The target is a DUF302 domain-containing protein from Brevibacterium.

Target sequence: MDAINHTMLVNRVLSSIKQQRPDLSEHVSHMSGSPAVGVKLQLSRDRSIMFAWVRDKSVVQWMIATPDQTLTPLRSGETVDDIASRLIEAFDRFAD

Starting minibinder sequence: SPEAEKSEELGKKFKDVVKNNKILLKELKKLDPKAGKKFEKKLKKLIKAAKGFENFSIEEKEKRLDEVHENLDKLVEVVEAKQ

Structure prediction before any mutation:
Amino acid sequence: MDAINHTMLVNRVLSSIKQQRPDLSEHVSHMSGSPAVGVKLQLSRDRSIMFAWVRDKSVVQWMIATPDQTLTPLRSGETVDDIASRLIEAFDRFAD
Amino acid sequence: SPEAEKSEELGKKFKDVVKNNKILLKELKKLDPKAGKKFEKKLKKLIKAAKGFENFSIEEKEKRLDEVHENLDKLVEVVEAKQ
């Protein structure tokens, strides 16, 4: 069940990014592997915004990671579109 | 070279998208076996068309990646509707 729900959420967030900002379509991709499953918005070769299921200390949860190494969790009640908007906003902020 | 890096990147993306297709296909087969059979046939055709992927041109790799992405989008829609 978790793998199914995670895959659906990841793809819906990715699709929402493409719908809100079609110009970012070539920057967004799925990411998979251990331990992270998620969405990546690539800024440059070694800088990205990530939305991923990660372990942070004793907590395993969805986090948004930015190139300044900040990890922020989801807020209560955020929709797919809200998550996508946060990722886009982060992309624009870090895109000089 | 930039072409070699792009080619490797596309291969990794293709594998990841196919993996996600298989995860949702497994669930669809439980929820609606008839729809599951239809999507299974489609995914098998897409994988067969991508046989020898590592030897494809960049353009052909991108085409195959787009096709499995499109199939994944459809799977998400169908699985969500049947949950």
């Amino acid at each position: 069940m978790d793998a199914i729900n995670h895959t659906m959420l990841v793809n819906r967030v990715l699709s929402s990014i493409k719908q809100q900002r079609p110009d970012l379509s070539e920057h967004v991709s799925h990411m998979s592997g251990s331990p992270a499953v998620g969405v990546k918005l690539q800024l440059s070769r070694d800088r990205s915004i990530m939305f991923a299921w990660v372990r942070d200390k004793s907590v395993v949860q969805w986090m948004i990671a930015t190139p300044d190494q900040t990890l922020t969790p989801l807020r209560s009640g955020e929709t797919v579109d809200d998550i996508a908007s946060r990722l886009i906003e982060a992309f624009d902020r870090f895109a000089d | 070279s930039p072409e070699a890096e792009k080619s490797e990147e596309l291969g990794k993306k293709f594998k990841d998208v196919v993996k996600n297709n298989k995860i949702l296909l497994k669930e669809l087969k439980k929820l609606d076996p008839k729809a599951g059979k239809k999507f299974e046939k489609k995914l098998k055709k897409l994988i067969k068309a991508a046989k020898g992927f590592e030897n494809f041109s960049i353009e052909e790799k991108e085409k195959r990646l787009d096709e499995v992405h499109e199939n994944l989008d459809k799977l998400v829609e169908v699985v969500e509707a049947k949950q």

All structures here were generated by a model, and the effects on binding were predicted from them, not measured.

## Trial 1: D16→I

Predicted affinity rose with D16→I, in the binder's first helix. The aspartate had hydrogen-bonded to target S32, whereas the isoleucine lay against H30, M31 and S32 together. Covering this stretch with a nonpolar side chain was probably worth more than the polar bond it displaced. I16 became part of the parent sequence.

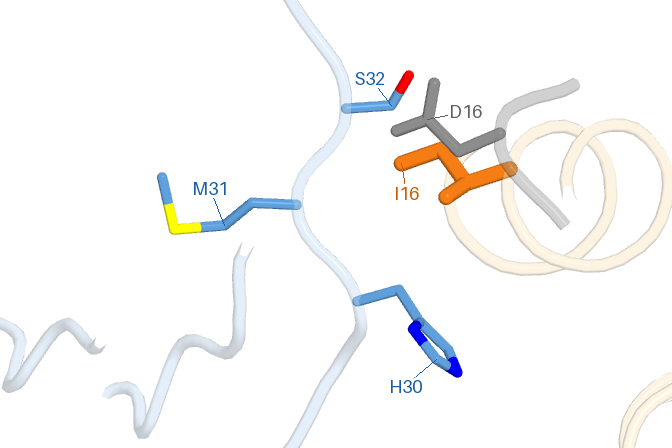
Binder D16→I, with the old side chain in gray, the new one in orange, and target H30, M31 and S32 in blue. Only one of the repeated predictions is pictured each time, with dashes for its possible hydrogen bonds; the text counts only contacts that most of the models share.

## Trial 2: E80→Y

With E80→Y, in helix 3, the binder was predicted to bind far more weakly than the parent sequence. The glutamate had rested against target M8 and formed a salt bridge with R12. The variant could not be placed reliably on the target, but a bulky, neutral ring would be a poor replacement for that charge pair. E80 stayed.

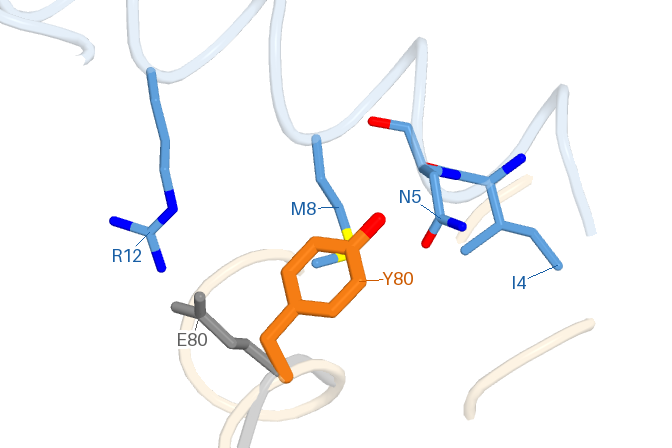
Binder E80→Y superimposed on the parent's pose, near target I4, N5, M8 and R12.

## Trial 3: K13→Q

The helix 1 substitution K13→Q raised predicted affinity and was carried forward. The lysine had leaned on target S29. Glutamine kept that contact, reached H30 and hydrogen-bonded to its backbone, a natural partner for a side-chain amide. This apparently outweighed a loss nearby, where binder N20 gave up a hydrogen bond it had been making to H30.

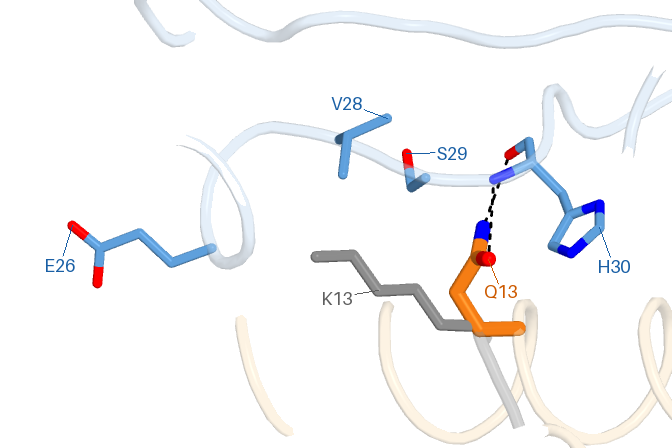
Binder K13→Q beside target E26, V28, S29 and H30.

## Trial 4: E80→I

E80→I sent predicted affinity down sharply and was dropped. No trustworthy model of the complex emerged. In principle isoleucine could suit target M8, but it offers nothing to the charge of R12, which suggests that hydrophobic contact alone was insufficient here.

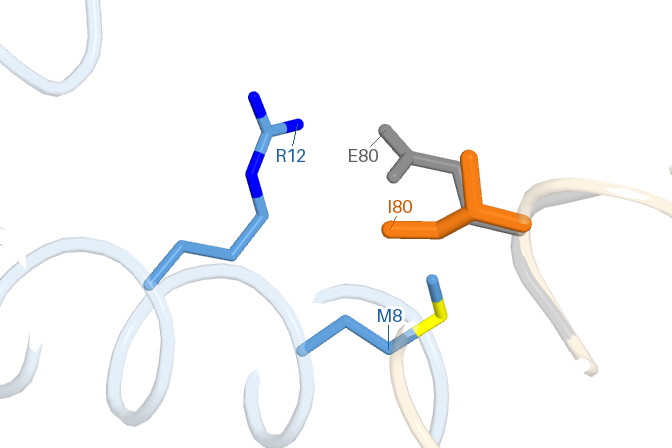
Binder E80→I overlaid on the parent's pose, with target M8 and R12.

## Trial 5: E80→H

The E80→H variant was predicted to bind much more weakly, so the parent sequence stood. Its placement on the target was also uncertain. Histidine is polar but lacks a negative charge, as do tyrosine and isoleucine, making loss of the salt bridge to target R12 the simplest reading of all three results.

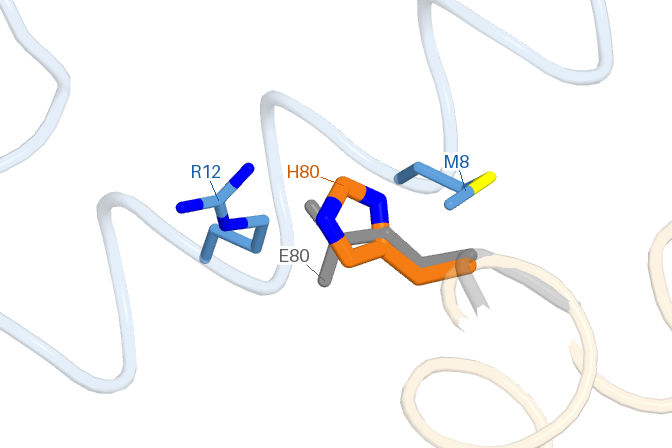
Binder E80→H set onto the parent's pose, next to target M8 and R12.

## Trial 6: L24→N

Predicted affinity fell steeply with L24→N, in helix 1, and leucine was retained. L24 had nestled among target I4, T7 and M8, a largely nonpolar patch on one face of a helix. The variant gave no dependable bound structure, but burying an amide there would probably strip it of water without supplying enough hydrogen bonds in return.

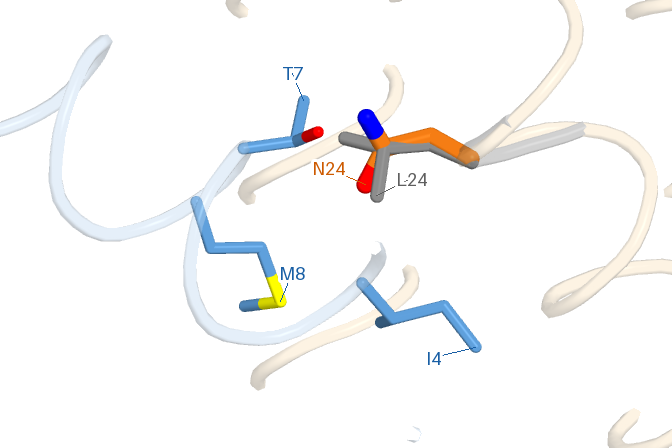
Binder L24→N superimposed on the parent's pose, among target I4, T7 and M8.

## Trial 7: E5→Q

E5→Q, near the start of helix 1, left predicted affinity essentially unchanged. The glutamate had formed a salt bridge with target R45, which the glutamine only grazed. This ion pair therefore seemed to contribute little, perhaps because water competes well for charges at the margin of an interface. The parent sequence kept E5.

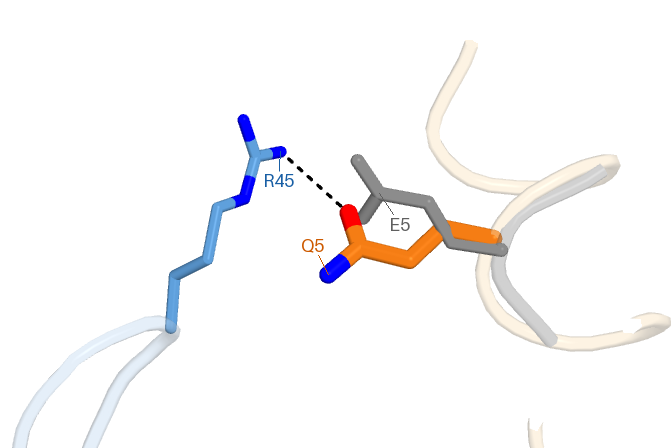
Binder E5→Q and target R45.

## Trial 8: Q13→M

After Q13→M, the binder was predicted to bind far more weakly, and the substitution was set aside. Methionine still touched target S29 but lost the contact with H30, including the backbone hydrogen bond. The binder also shifted on the target, and its V79 came away from M8. Since lysine had lacked the same hydrogen bond at a smaller cost, this wider rearrangement may have added to the loss.

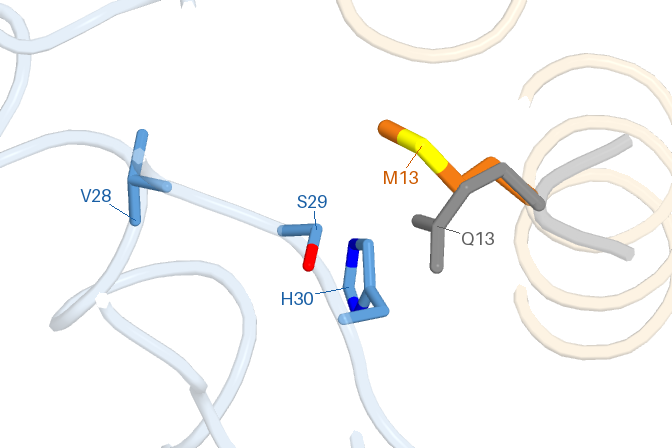
Binder Q13→M alongside target V28, S29 and H30.

## Trial 9: N20→T

N20→T, in helix 1, brought a large fall in predicted affinity and was not kept. The asparagine had sat against target T7, while the variant's binding geometry was too uncertain to read. Threonine branches close to the backbone and is often awkward in a helix, so its shape may have been the difficulty.

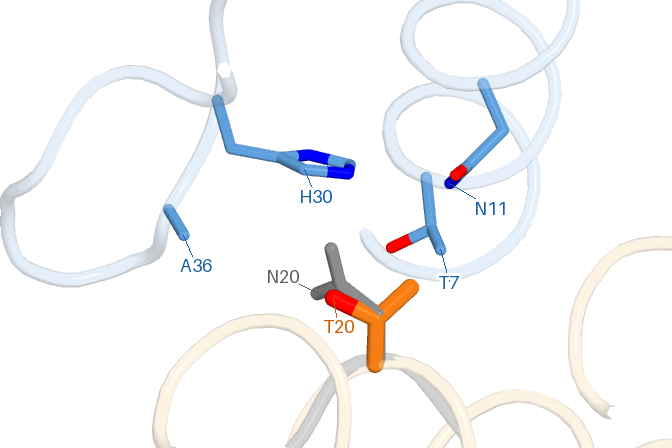
Binder N20→T overlaid on the parent's pose, with target T7, N11, H30 and A36.

## Trial 10: N20→S

The N20→S variant was predicted to bind about as tightly as the parent sequence, which stayed as it was. Serine only brushed target T7 and A36, so asparagine's firmer contact with T7 had apparently been worth little. Tolerance of serine also pointed to threonine's extra methyl group, more than its hydroxyl, as the likely problem in the previous trial.

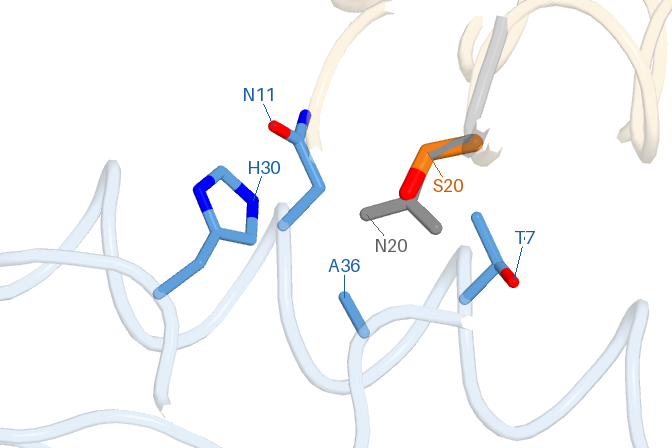
Binder N20→S near target T7, N11, H30 and A36.

## Trial 11: Q13→N

Predicted affinity fell a long way with Q13→N, and glutamine remained. The model could not settle on a bound arrangement. Asparagine carries the same amide on a side chain one methylene shorter, so it plausibly could not reach the backbone of target H30 as glutamine had.

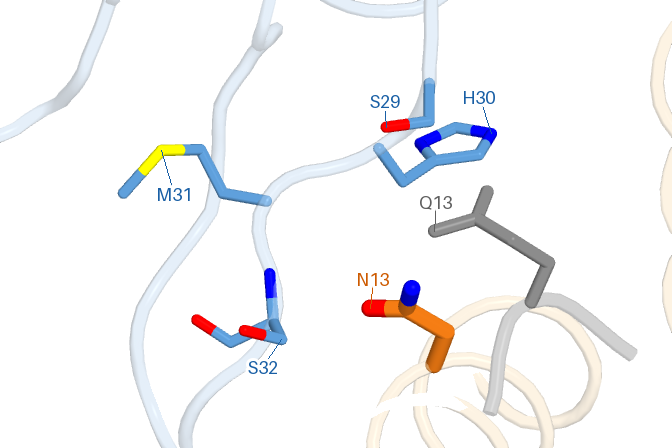
Binder Q13→N with target S29, H30, M31 and S32.

## Trial 12: N20→Q

With N20→Q, the binder was predicted to bind more tightly. Glutamine preserved the contact with target T7 and added hydrogen bonds to N11 and H30. Here the extra methylene seems to have let the amide span a target helix and a neighboring strand, which neither asparagine nor serine had done. Q20 joined I16 and Q13 in the parent sequence.

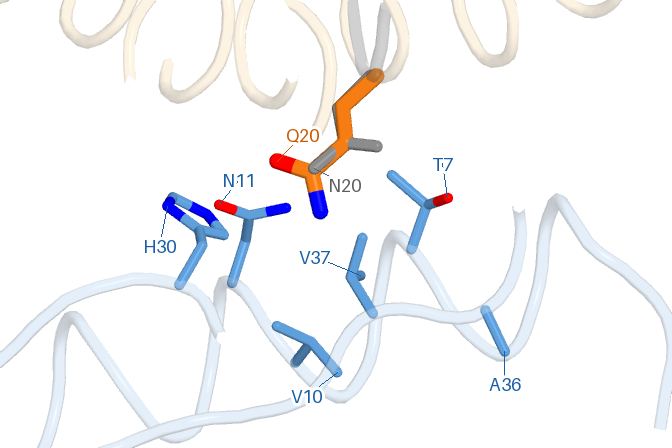
Binder N20→Q among target T7, V10, N11, H30, A36 and V37.

## Trial 13: E62→K

The charge reversal E62→K, in helix 3, produced a rise in predicted affinity and was adopted. Neither side chain made a persistent contact with the target. Farther along the helix, binder V76 regained a contact with target N11 that had been present in the starting design. An indirect effect on electrostatics or helix position is possible, but the contacts do not establish the cause.

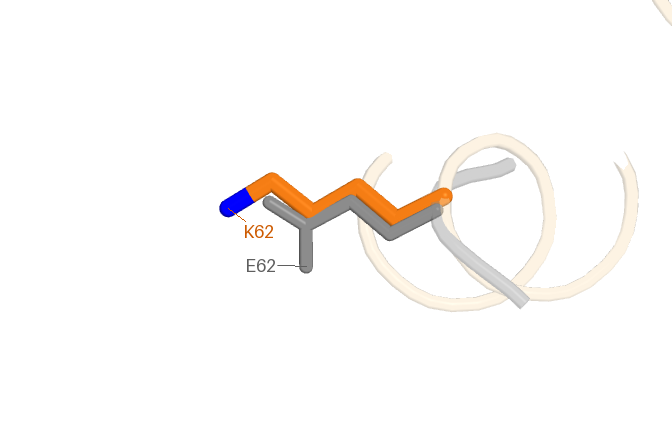
Binder E62→K, with no target residue near enough to be shown.

## Trial 14: Q20→L

Q20→L lowered predicted affinity greatly and was discarded. There was no reliable complex to inspect, but a leucine side chain cannot make glutamine's hydrogen bonds to target N11 and H30. It may also have pushed branched, nonpolar bulk into a polar site, which would agree with the contrast between threonine and serine.

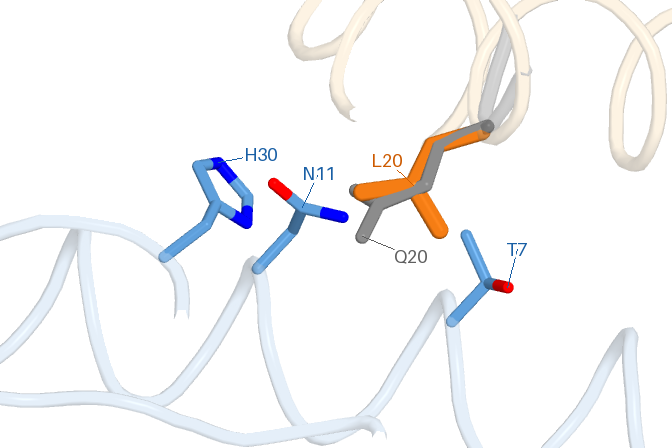
Binder Q20→L set onto the parent's pose, beside target T7, N11 and H30.

## Trial 15: E27→Q

The variant carrying E27→Q, in helix 1, was predicted to bind more weakly, so E27 was retained. Both side chains lay against target I4, leaving the difference unexplained by contacts. Because the two are nearly the same shape, the negative charge may have mattered, either at longer range or within the binder itself.

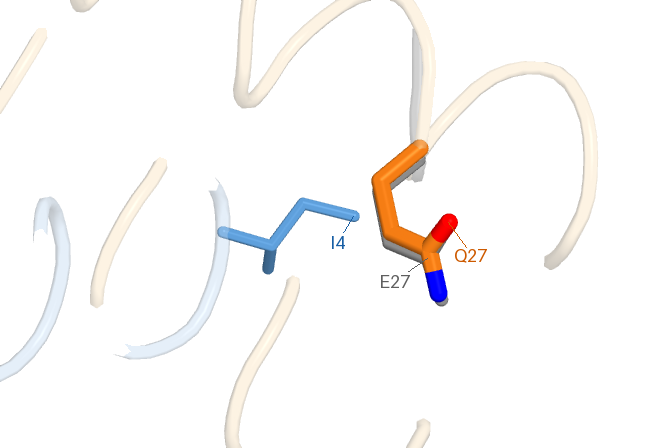
Binder E27→Q next to target I4.

## Trial 16: E27→M

Predicted affinity fell heavily with E27→M, and the parent sequence was left intact. Methionine met target I4 just as glutamate had, and might have seemed the more natural partner for an isoleucine. Again the contacts gave no explanation, although the order of glutamate, glutamine and methionine suggested a preference for a polar, ideally acidic, side chain.

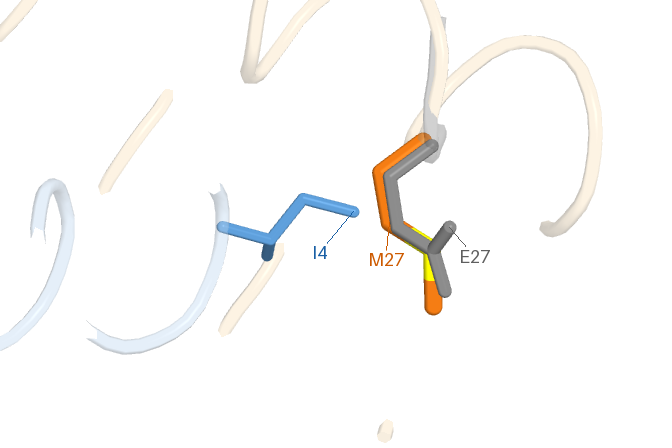
Binder E27→M next to target I4.

## The final design and its interface

The best design was the one from trial 13, combining D16→I, K13→Q, N20→Q and E62→K. It was predicted to bind far more tightly than the starting design, and its interface was modelled with confidence.

Final sequence: SPEAEKSEELGKQFKIVVKQNKILLKELKKLDPKAGKKFEKKLKKLIKAAKGFENFSIEEKKKRLDEVHENLDKLVEVVEAKQ

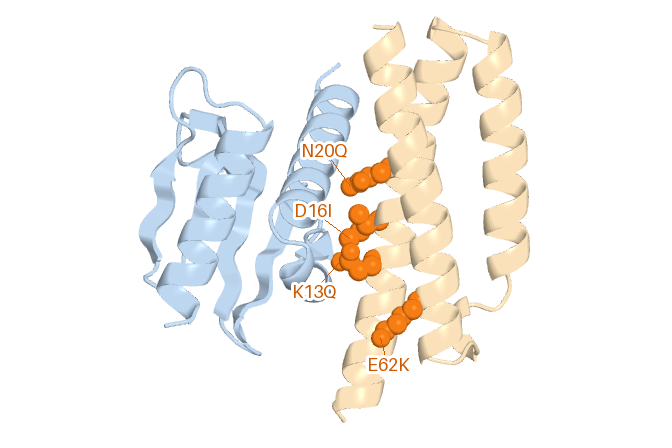
The whole final complex, with the target in pale blue, the binder in pale orange, and side chains that differ from the start as orange spheres.

Against the target's helical face, the predictions favor nonpolar packing flanked by acidic residues. Binder L24 covered target I4, T7 and M8, and replacing it with asparagine was very costly. Binder I23, L72, V76 and V79 extended that packing, though they were never varied. Position 80 did best as a glutamate paired with target R12, well ahead of tyrosine, isoleucine or histidine. Glutamate was also preferred at 27, for less obvious reasons, whereas the salt bridge from binder E5 to target R45 appeared dispensable.

Around target H30, the predictions favor amides with enough reach: glutamine at binder position 13 for the H30 backbone, and glutamine at 20 to link N11 and H30. Between them, isoleucine served better than aspartate at 16, while the untested binder H69 also hydrogen-bonded to H30. Away from the interface, lysine was preferred to glutamate at 62. The predictions argue against shortening or removing the amide at 13, placing threonine or leucine at 20, and making a polar position such as 27 or 80 hydrophobic simply because it touches a nonpolar target residue.